# Fitting a minibinder to a bacterial phosphatase domain

Begin with a phenylalanine. It is the only one in this binding site, an aromatic ring on a helix in a surface otherwise rich in acidic loops and leucines. It belongs to our target, a bacterial phosphotyrosine protein phosphatase I domain-containing protein.

Here is the target: MISKNPRMINVMKSILVLGCDEACHSQMISALLKHITFDRINVQTAVLKEAHTNPFAKKVLQELGININKENPRPVNEFIHSKFDIIITTNEKAKEKVENLLMGATKIHKSFINPLELYDDELDLDASFRELRDSMQEWLNEFVVRHRLSA

And here is the starting minibinder, 67 residues long: LEALRRAIARVEEAIRELEASGDKSPAAVARLASLKESLHDLRGMYQPHLESEQREARRTGRSPRNN

A model of the two together, with the target as the first chain:
């Protein structure tokens, strides 16, 4: 007996996410991606320098019933000898950091804002992080279709 | 850390300007409360980063010599 659809057998794809530490890009994306895929893929959360506690990111994910504190972010240097199928980078520093590392993985770059850097007199940080979350959701819904990660 | 410093400074300035304006409309009162809540959250994010940088500076501040 042989499977007619080998891609259904390869559901244990592994993904590393790296982005802006202060805006919790990797934690937000990882939590959203796990939610969208019902925890059917291995998503690891990397940081460039150190993990951050971010009340704005926490609140906007809680609006969706998602607990960002379940993420276990670690410095990207702890992953340099690990193998991943996909690396998602979300700012230029992250892209540059892994440019010559983690060879063999498909490297996918999608720029997301750091709401803390875009503040002006009209600032509503909760709204800005909600916009960030919504843009991540939109992109991730397309991403999971493109890479056949949907259940 | 620099984005946090800049965000804090911008929120502090926005609070000062709004208080100086004397605007007591319901919209201004709500915005001031929101800015103060944001400032509280930003400062909570900033303090652990400052402590981490201070620890790192003490560890590395002895190592470089230009000679």
């Amino acid at each position: 007996m042989i499977s007619k659809n080998p891609r259904m057998i390869n559901v244990m794809k592994s993904i590393l996410v790296l982005g802006c530490d202060e805006a919790c890009h990797s934690q937000m994306i990882s939590a959203l991606l796990k939610h969208i895929t019902f925890d059917r893929i291995n998503v690891q959360t990397a940081v460039l320098k150190e993990a951050h506690t971010n009340p704005f990111a926490k609140k906007v994910l809680q609006e969706l019933g998602i607990n960002i504190n379940k993420e276990n972010p670690r410095p990207v240097n702890e992953f340099i000898h690990s193998k991943f199928d996909i690396i998602i980078t979300t700012n230029e520093k992250a892209k540059e950091k892994v440019e010559n590392l983690l060879m063999g993985a498909t490297k996918i770059h999608k720029s997301f804002i750091n709401p803390l850097e875009l503040y002006d007199d009209e600032l509503d940080l909760d709204a800005s992080f909600r916009e960030l979350r919504d843009s991540m959701q939109e992109w991730l819904n397309e991403f999971v279709v493109r890479h056949r990660l949907s259940a | 850390l620099e984005a946090l410093r800049r965000a804090i400074a911008r929120v502090e300035e926005a609070i000062r300007e709004l208080e100086a304006s004397g605007d007591k409309s319901p919209a201004a009162v709500a915005r001031l409360a929101s800015l103060k809540e944001s400032l509280h959250d930003l400062r909570g994010m900033y303090q652990p980063h400052l402590e981490s940088e201070q620890r790192e500076a003490r560890r590395t501040g002895r190592s470089p010599r230009n000679n």

Every structure and outcome we discuss is computed, and none has been confirmed by experiment.

The binder presents two helices. The first lies against the target loop carrying Leu116, Glu117 and Tyr119. The second crosses our phenylalanine, Phe56, and continues toward target Glu50 and His52. Each variant is made from the best design so far, the parent, and compared with it. Mutations are always in the binder.

## Along the two helices

We start with Leu1 to Tyr, Ala7 to Met and His49 to Lys. In the parent, the Leu1 backbone hydrogen-bonds to target Glu22, Ala7 rests on target Leu116, and His49 hydrogen-bonds to target Glu50 and His52. This variant is predicted to impair binding. It cannot be placed reliably on the target, so we have no contacts to explain why.

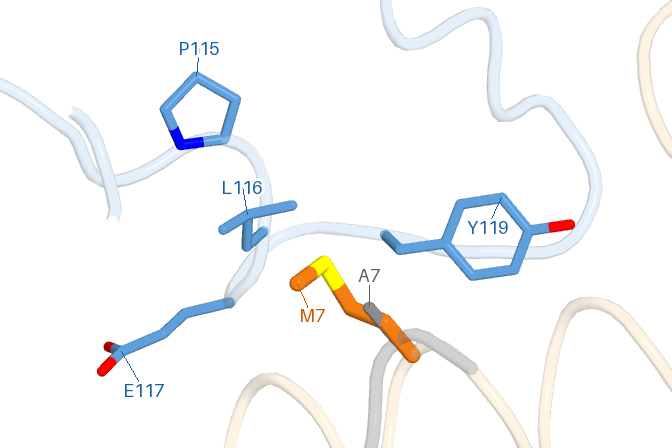
Ala7 to Met, overlaid on the parent's pose near target Leu116 and Tyr119, with the old side chain gray, the new one orange and target residues blue. The close-ups each come from a single predicted structure, whose polar contacts are dashed; the description keeps to bonds found in a majority of the models.

Next come Ala3 to Ile, Ser52 to Thr and Arg65 to Lys. Ala3 sits against target Leu116 and Glu117, Ser52 grazes target Glu50, and Arg65, in the tail, has no lasting contact. The combination is predicted to improve binding greatly and becomes the parent. Ile3 keeps the same partners, Thr52 leans on target Glu50 and hydrogen-bonds to target His52, and binder Arg31 gains a hydrogen bond to the backbone of target Glu122. Fuller packing may explain the gain, though this variant alone cannot divide the credit.

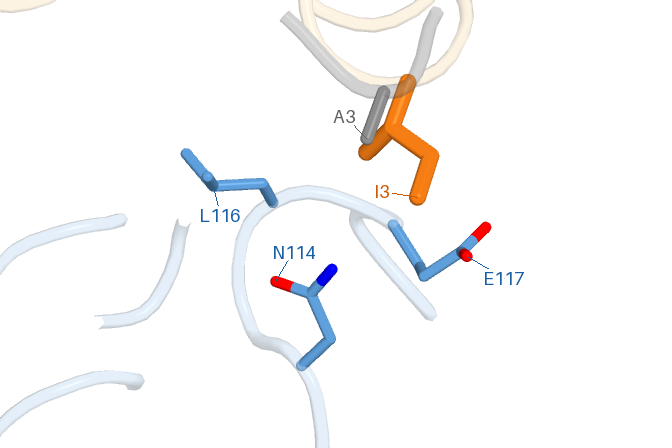
Ala3 to Ile beside target Asn114, Leu116 and Glu117.

Now take Arg10 to Trp, Leu42 to Tyr and Arg55 to Leu. Arg10 forms a salt bridge with target Asp121 and hydrogen-bonds to the target backbone at Leu118 and Asp120. Leu42 contacts target Phe56 and Leu125, and Arg55 pairs with target Glu50. These mutations are predicted to be very harmful, and no dependable pose emerges. Removing two salt bridges to an acidic surface is one plausible cause.

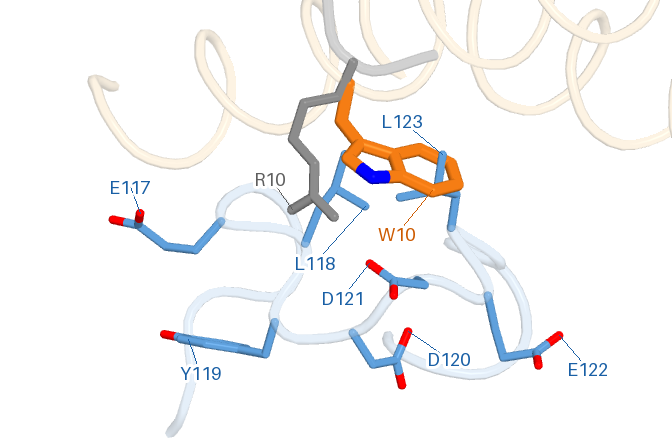
Arg10 to Trp, overlaid on the parent's pose near target Leu118, Asp120 and Asp121.

What about Leu1 to Tyr, Ala7 to Leu and Pro64 to Phe? Leu1 brushes target Glu22, Ala7 lightly touches target Leu116 and Leu118, and Pro64 has no regular partner. The variant is predicted to impair binding severely. Its placement is uncertain, leaving the cause open.

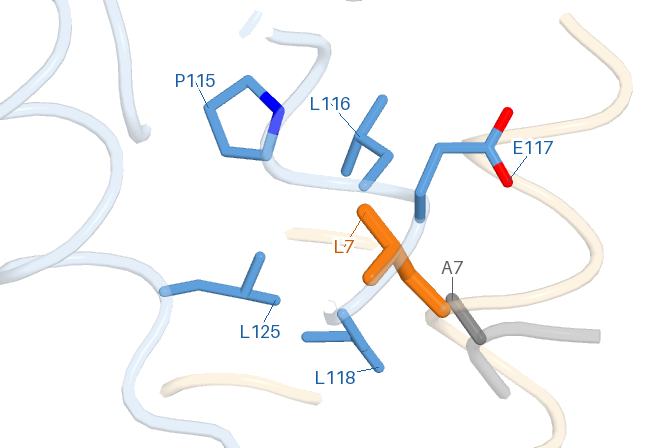
Ala7 to Leu, overlaid on the parent's pose near target Leu116, Leu118 and Leu125.

Consider Ile3 to Asn, Arg55 to Asn and Glu56 to Tyr. Ile3 lies on target Leu116 and Glu117, Arg55 pairs with target Glu50, and Glu56 makes no consistent contact. This set is predicted to be harmful. Asn3 keeps its neighbors, but neither Asn55 nor Tyr56 engages, and binder Arg31 loses its bond to target Glu122. The missing salt bridge and the more polar position 3 could both contribute.

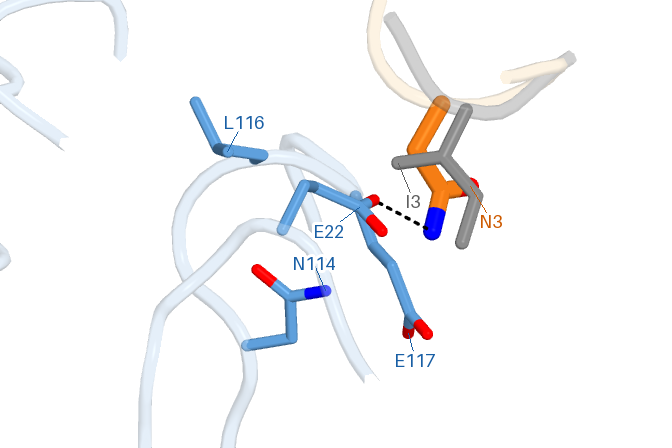
Ile3 to Asn beside target Glu22, Leu116 and Glu117.

Toward the binder's far end, we have His49 to Ser, Thr52 to Leu and Pro64 to Trp. His49 rests against target Glu22 and His52, Thr52 contacts target Glu50 and hydrogen-bonds to target His52, and Pro64 is unengaged. Together they are predicted to impair binding sharply. Ser49 scarcely reaches target His52, Leu52 packs without the hydrogen bond, and binder Arg31 again lets go of target Glu122. This patch may need both a large side chain and a polar partner.

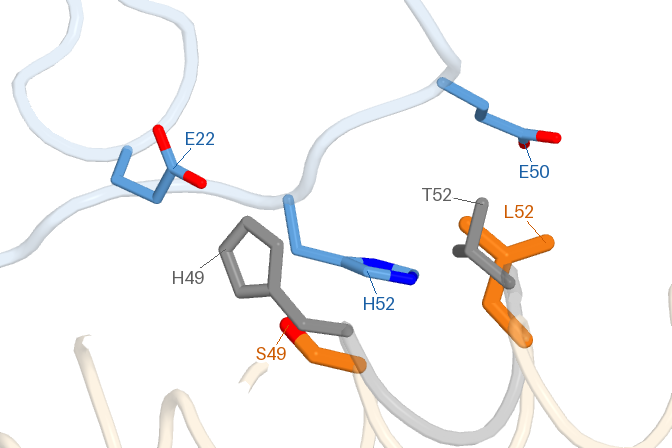
Thr52 to Leu and His49 to Ser with target Glu22, Glu50 and His52.

Within the second helix, try Leu42 to Tyr, Met45 to Gln and Glu53 to Tyr. Leu42 meets target Phe56 and Leu125, Met45 covers target Asn54, Pro55 and Phe56, and Glu53 pairs with target Lys49. The variant is predicted to be very harmful. The binder adopts a different pose, with Tyr42 against target Ile113, Gln45 against target Ser111, and Tyr53 without a partner. Polar groups probably suit the hydrophobic Phe56 patch poorly, although a salt bridge disappears too.

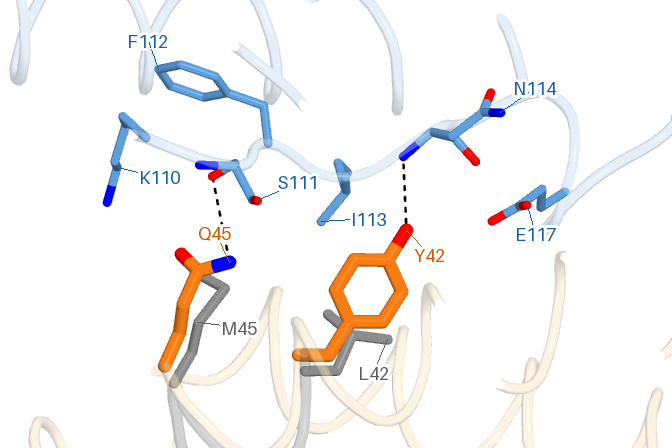
Met45 to Gln and Leu42 to Tyr near target Ser111, Ile113 and Asn114, with the parent overlaid on the new pose.

## The target loop from Leu116 to Asp124

Here is a single mutation, Ala7 to Ile, where the alanine just reaches target Leu116 and Leu118. It is predicted to impair binding severely, and no reliable pose is found. Light contact need not mean spare room. The helix may run too close to the loop for a bulky residue, which would also fit the Met7 and Leu7 variants.

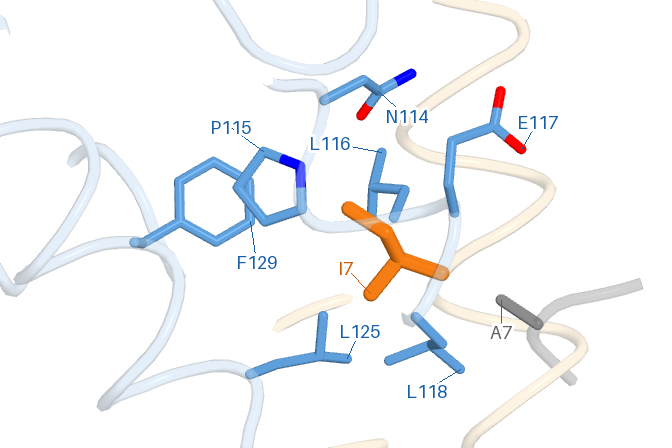
Ala7 to Ile, overlaid on the parent's pose near target Leu116, Leu118 and Phe129.

On the second helix, Leu35 to Lys replaces a residue that skims target Leu123. This is predicted to be harmful. Lys35 hydrogen-bonds to the backbone of target Asp121, while binder Arg31 loses its bond to target Glu122. Perhaps the two positive side chains compete for the same stretch of loop.

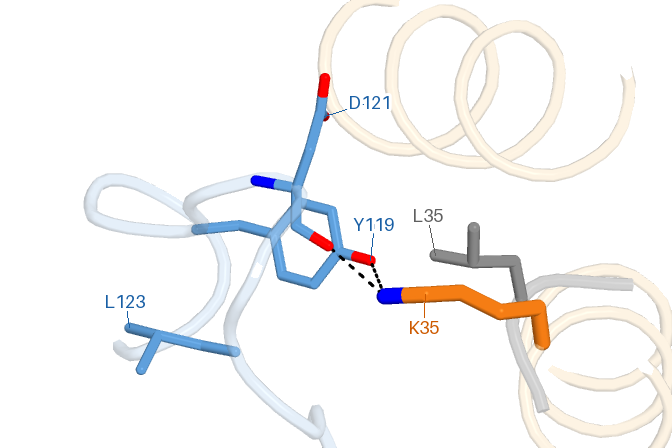
Leu35 to Lys beside target Tyr119, Asp121 and Leu123.

Ile3 to Ala restores the starting residue at the contact with target Leu116 and Glu117. The reversal is predicted to impair binding. Ala3 still touches both, but binder Arg10 loses its hydrogen bond to the backbone of target Leu118. So the isoleucine contributes in its own right, probably by burying more surface.

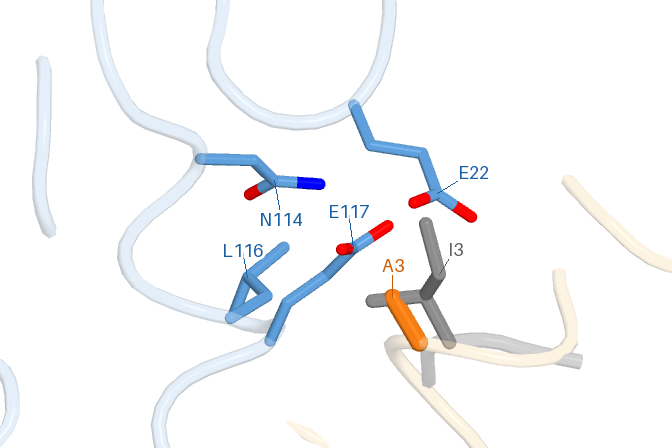
Ile3 to Ala beside target Glu22, Leu116 and Glu117.

Ser34 to Lys changes a second-helix residue with no persistent target contact. The mutation is predicted to be helpful, and this variant is our new parent. Lys34 lies against target Asp124 and forms a salt bridge with it. The long, positive side chain apparently reaches an acid that serine could not. Notice how differently lysine fares just one position from 35.

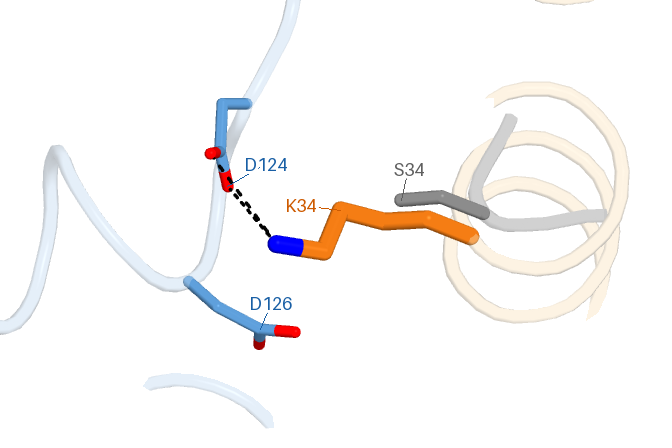
Ser34 to Lys with target Asp124 and Asp126.

## The flanks, around target Glu117 and His52

We turn to Leu1 to Ser, Ala7 to Asn and Glu56 to Arg. In this parent, the Leu1 backbone bonds to target Glu22, Ala7 sits on target Leu118, and Glu56 grazes target Lys49. The variant is predicted to impair binding. Ser1 hydrogen-bonds to target Glu22 and Asn7 to the backbone of target Leu116, but binder Arg6 and Arg10 lose their salt bridges to target Glu117 and Asp121. The new bonds seem not to repay that loss.

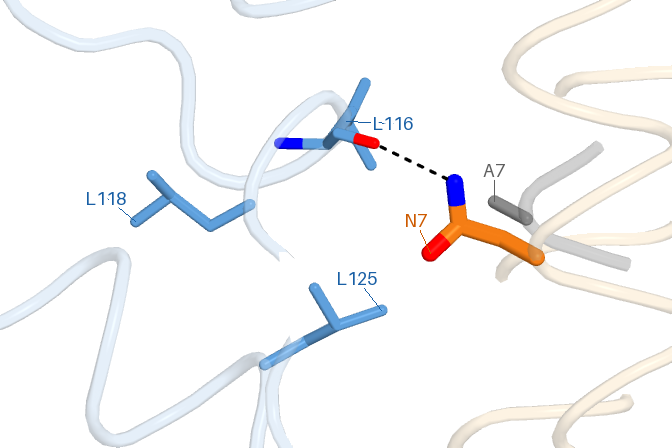
Ala7 to Asn among target Leu116, Leu118 and Leu125.

His49 to Tyr exchanges the ring that rests on target Glu22 and His52. It is predicted to be harmless, with about the same result as the parent, which we keep. Tyr49 retains both contacts and adds a hydrogen bond to the backbone of target His52. Either ring seems able to cover this surface.

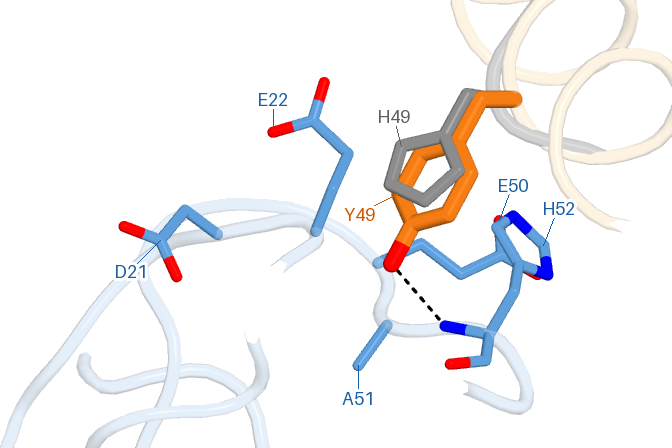
His49 to Tyr beside target Glu22, Glu50 and His52.

Now combine Arg6 to Val, Leu35 to Met and Glu37 to Arg. Arg6 pairs with target Glu117, Leu35 contacts target Leu123, and Glu37 pairs with target Lys59. The set is predicted to be very harmful. Val6 touches target Tyr119 instead, Met35 and Arg37 find no steady partner, and binder Ala7 and Arg10 no longer pack against target Leu118. The two lost salt bridges likely matter, and even this acidic target has a lysine that could repel Arg37.

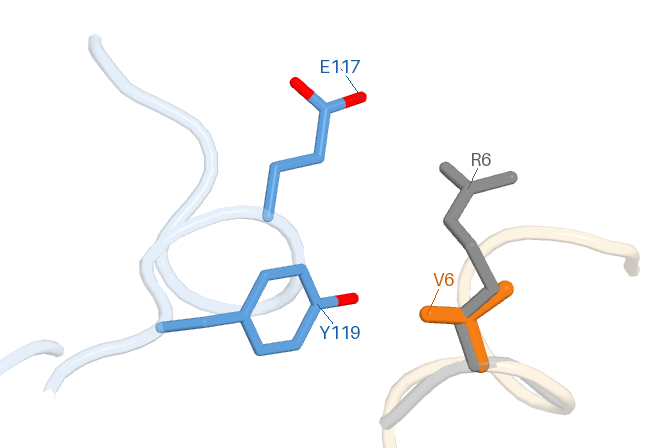
Arg6 to Val with target Glu117 and Tyr119.

Thr52 to His replaces a residue that hydrogen-bonds to both target Glu50 and target His52. This one is predicted to impair binding. The new histidine holds no stable contact, and far away, binder Arg10 loses its salt bridge to target Asp121. The ring may be too large for a spot suited to a small hydroxyl side chain.

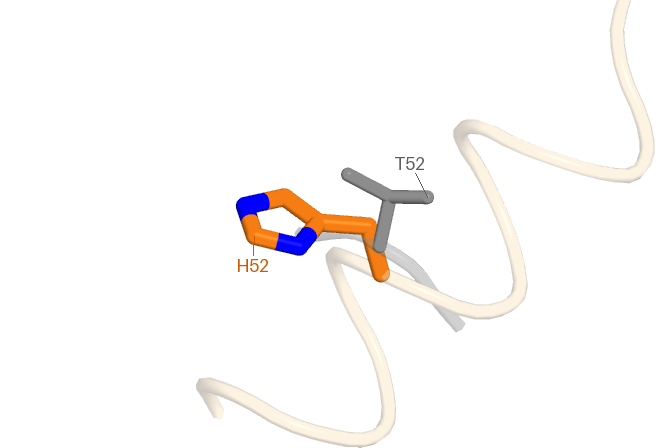
Thr52 to His, with the parent overlaid on the new pose and no target residue near enough to draw.

Next are Ile3 to Val, Val11 to Gln and Ser38 to Thr. Ile3 contacts target Glu22, Leu116 and Glu117, Val11 brushes target Leu118 and Leu123, and Ser38 meets target Phe56. These are predicted to impair binding greatly. Val3 no longer reaches target Glu22, Gln11 grazes target Tyr119, and Thr38 adds target Leu125. Binder Arg6 loses its salt bridge, and Ala7 and Arg10 lose their packing with target Leu118. That suggests a shifted first helix, though we cannot single out a mutation.

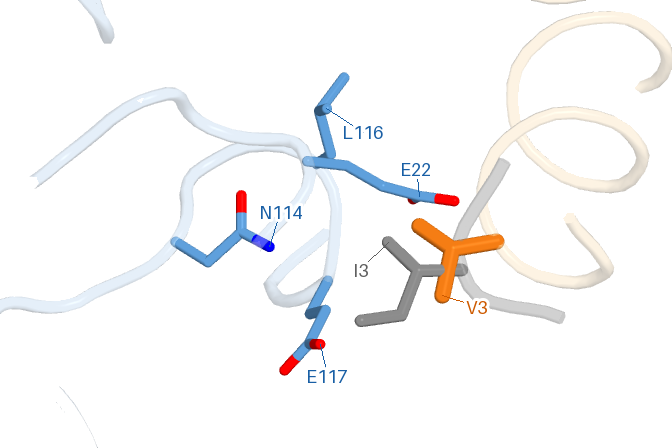
Ile3 to Val beside target Glu22, Leu116 and Glu117.

## Around target Glu22

Take Pro48 to Ala, His49 to Tyr and Thr52 to Ser. Pro48 hardly meets target His52, His49 lies on target Glu22 and His52, and Thr52 bonds to target Glu50 and His52. The variant is predicted to improve binding and becomes the parent. Ala48 settles against target His52 and hydrogen-bonds to it through the binder backbone. Tyr49 bonds to that histidine's backbone, Ser52 keeps both hydrogen bonds, and binder Met45 now reaches target Glu22. Removing a proline may relax the helix, but we know only that Tyr49 alone was not enough.

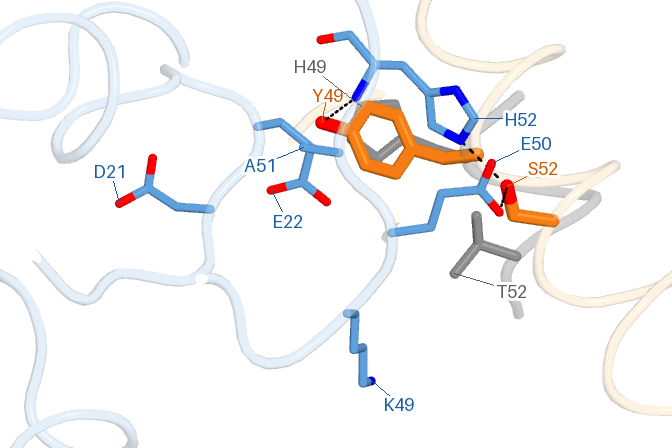
His49 to Tyr and Thr52 to Ser with target Glu22, Glu50 and His52.

On the first helix, Leu4 to Thr alters a side chain nestled against target Glu22 and Leu116. It is predicted to be very harmful. Thr4 hydrogen-bonds to target Glu22 but gives up the packing, while binder Arg6 loses its salt bridge and Arg10 rearranges along the loop. Leucine's hydrophobic bulk probably seats this helix in a way the hydrogen bonds cannot.

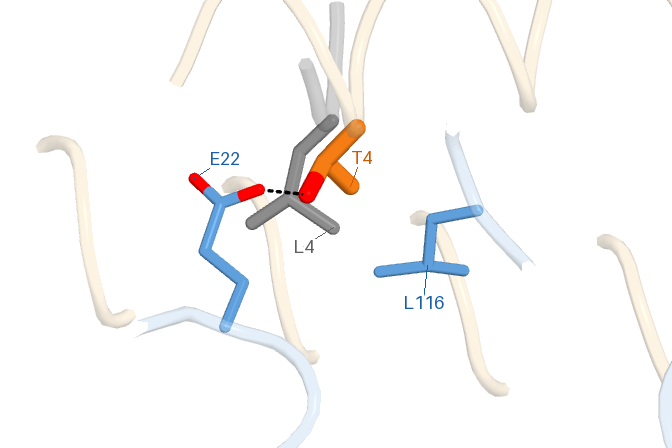
Leu4 to Thr with target Glu22 and Leu116.

## The interface as a whole

The best design carries Ala3 to Ile, Ser34 to Lys, Pro48 to Ala, His49 to Tyr and Arg65 to Lys, with position 52 back at serine. Together these are predicted to improve binding greatly over the start, and the interface is modelled with confidence.

Its sequence is: LEILRRAIARVEEAIRELEASGDKSPAAVARLAKLKESLHDLRGMYQAYLESEQREARRTGRSPKNN

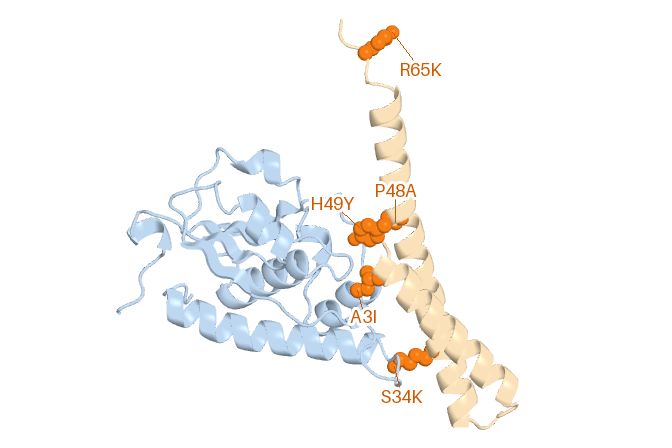
The final complex, with the target pale blue, the binder pale orange and the side chains that differ from the start as orange spheres.

So what does this target want? The predictions favor hydrophobic cover at two places: binder Leu42 and Met45 over target Phe56, and binder Ile3 and Leu4 against target Leu116, with a small Ala7 close to the loop. Single mutations support positions 3, 4 and 7, while 42 and 45 change only alongside others.

Around those patches, the predictions favor matched charges: binder Arg6, Arg10, Lys34 and Arg55 facing target Glu117, Asp121, Asp124 and Glu50, respectively, and binder Glu37 facing target Lys59. Of these, only Lys34 is tested alone. Near target His52, they favor alanine at binder position 48, a ring at 49 and a small hydroxyl side chain at 52.

They argue against bulk at binder position 7, smaller or polar residues at 3 and 4, lysine at 35, and large side chains at 52. Across this surface, they warn against trading existing packing or salt bridges for a new hydrogen bond.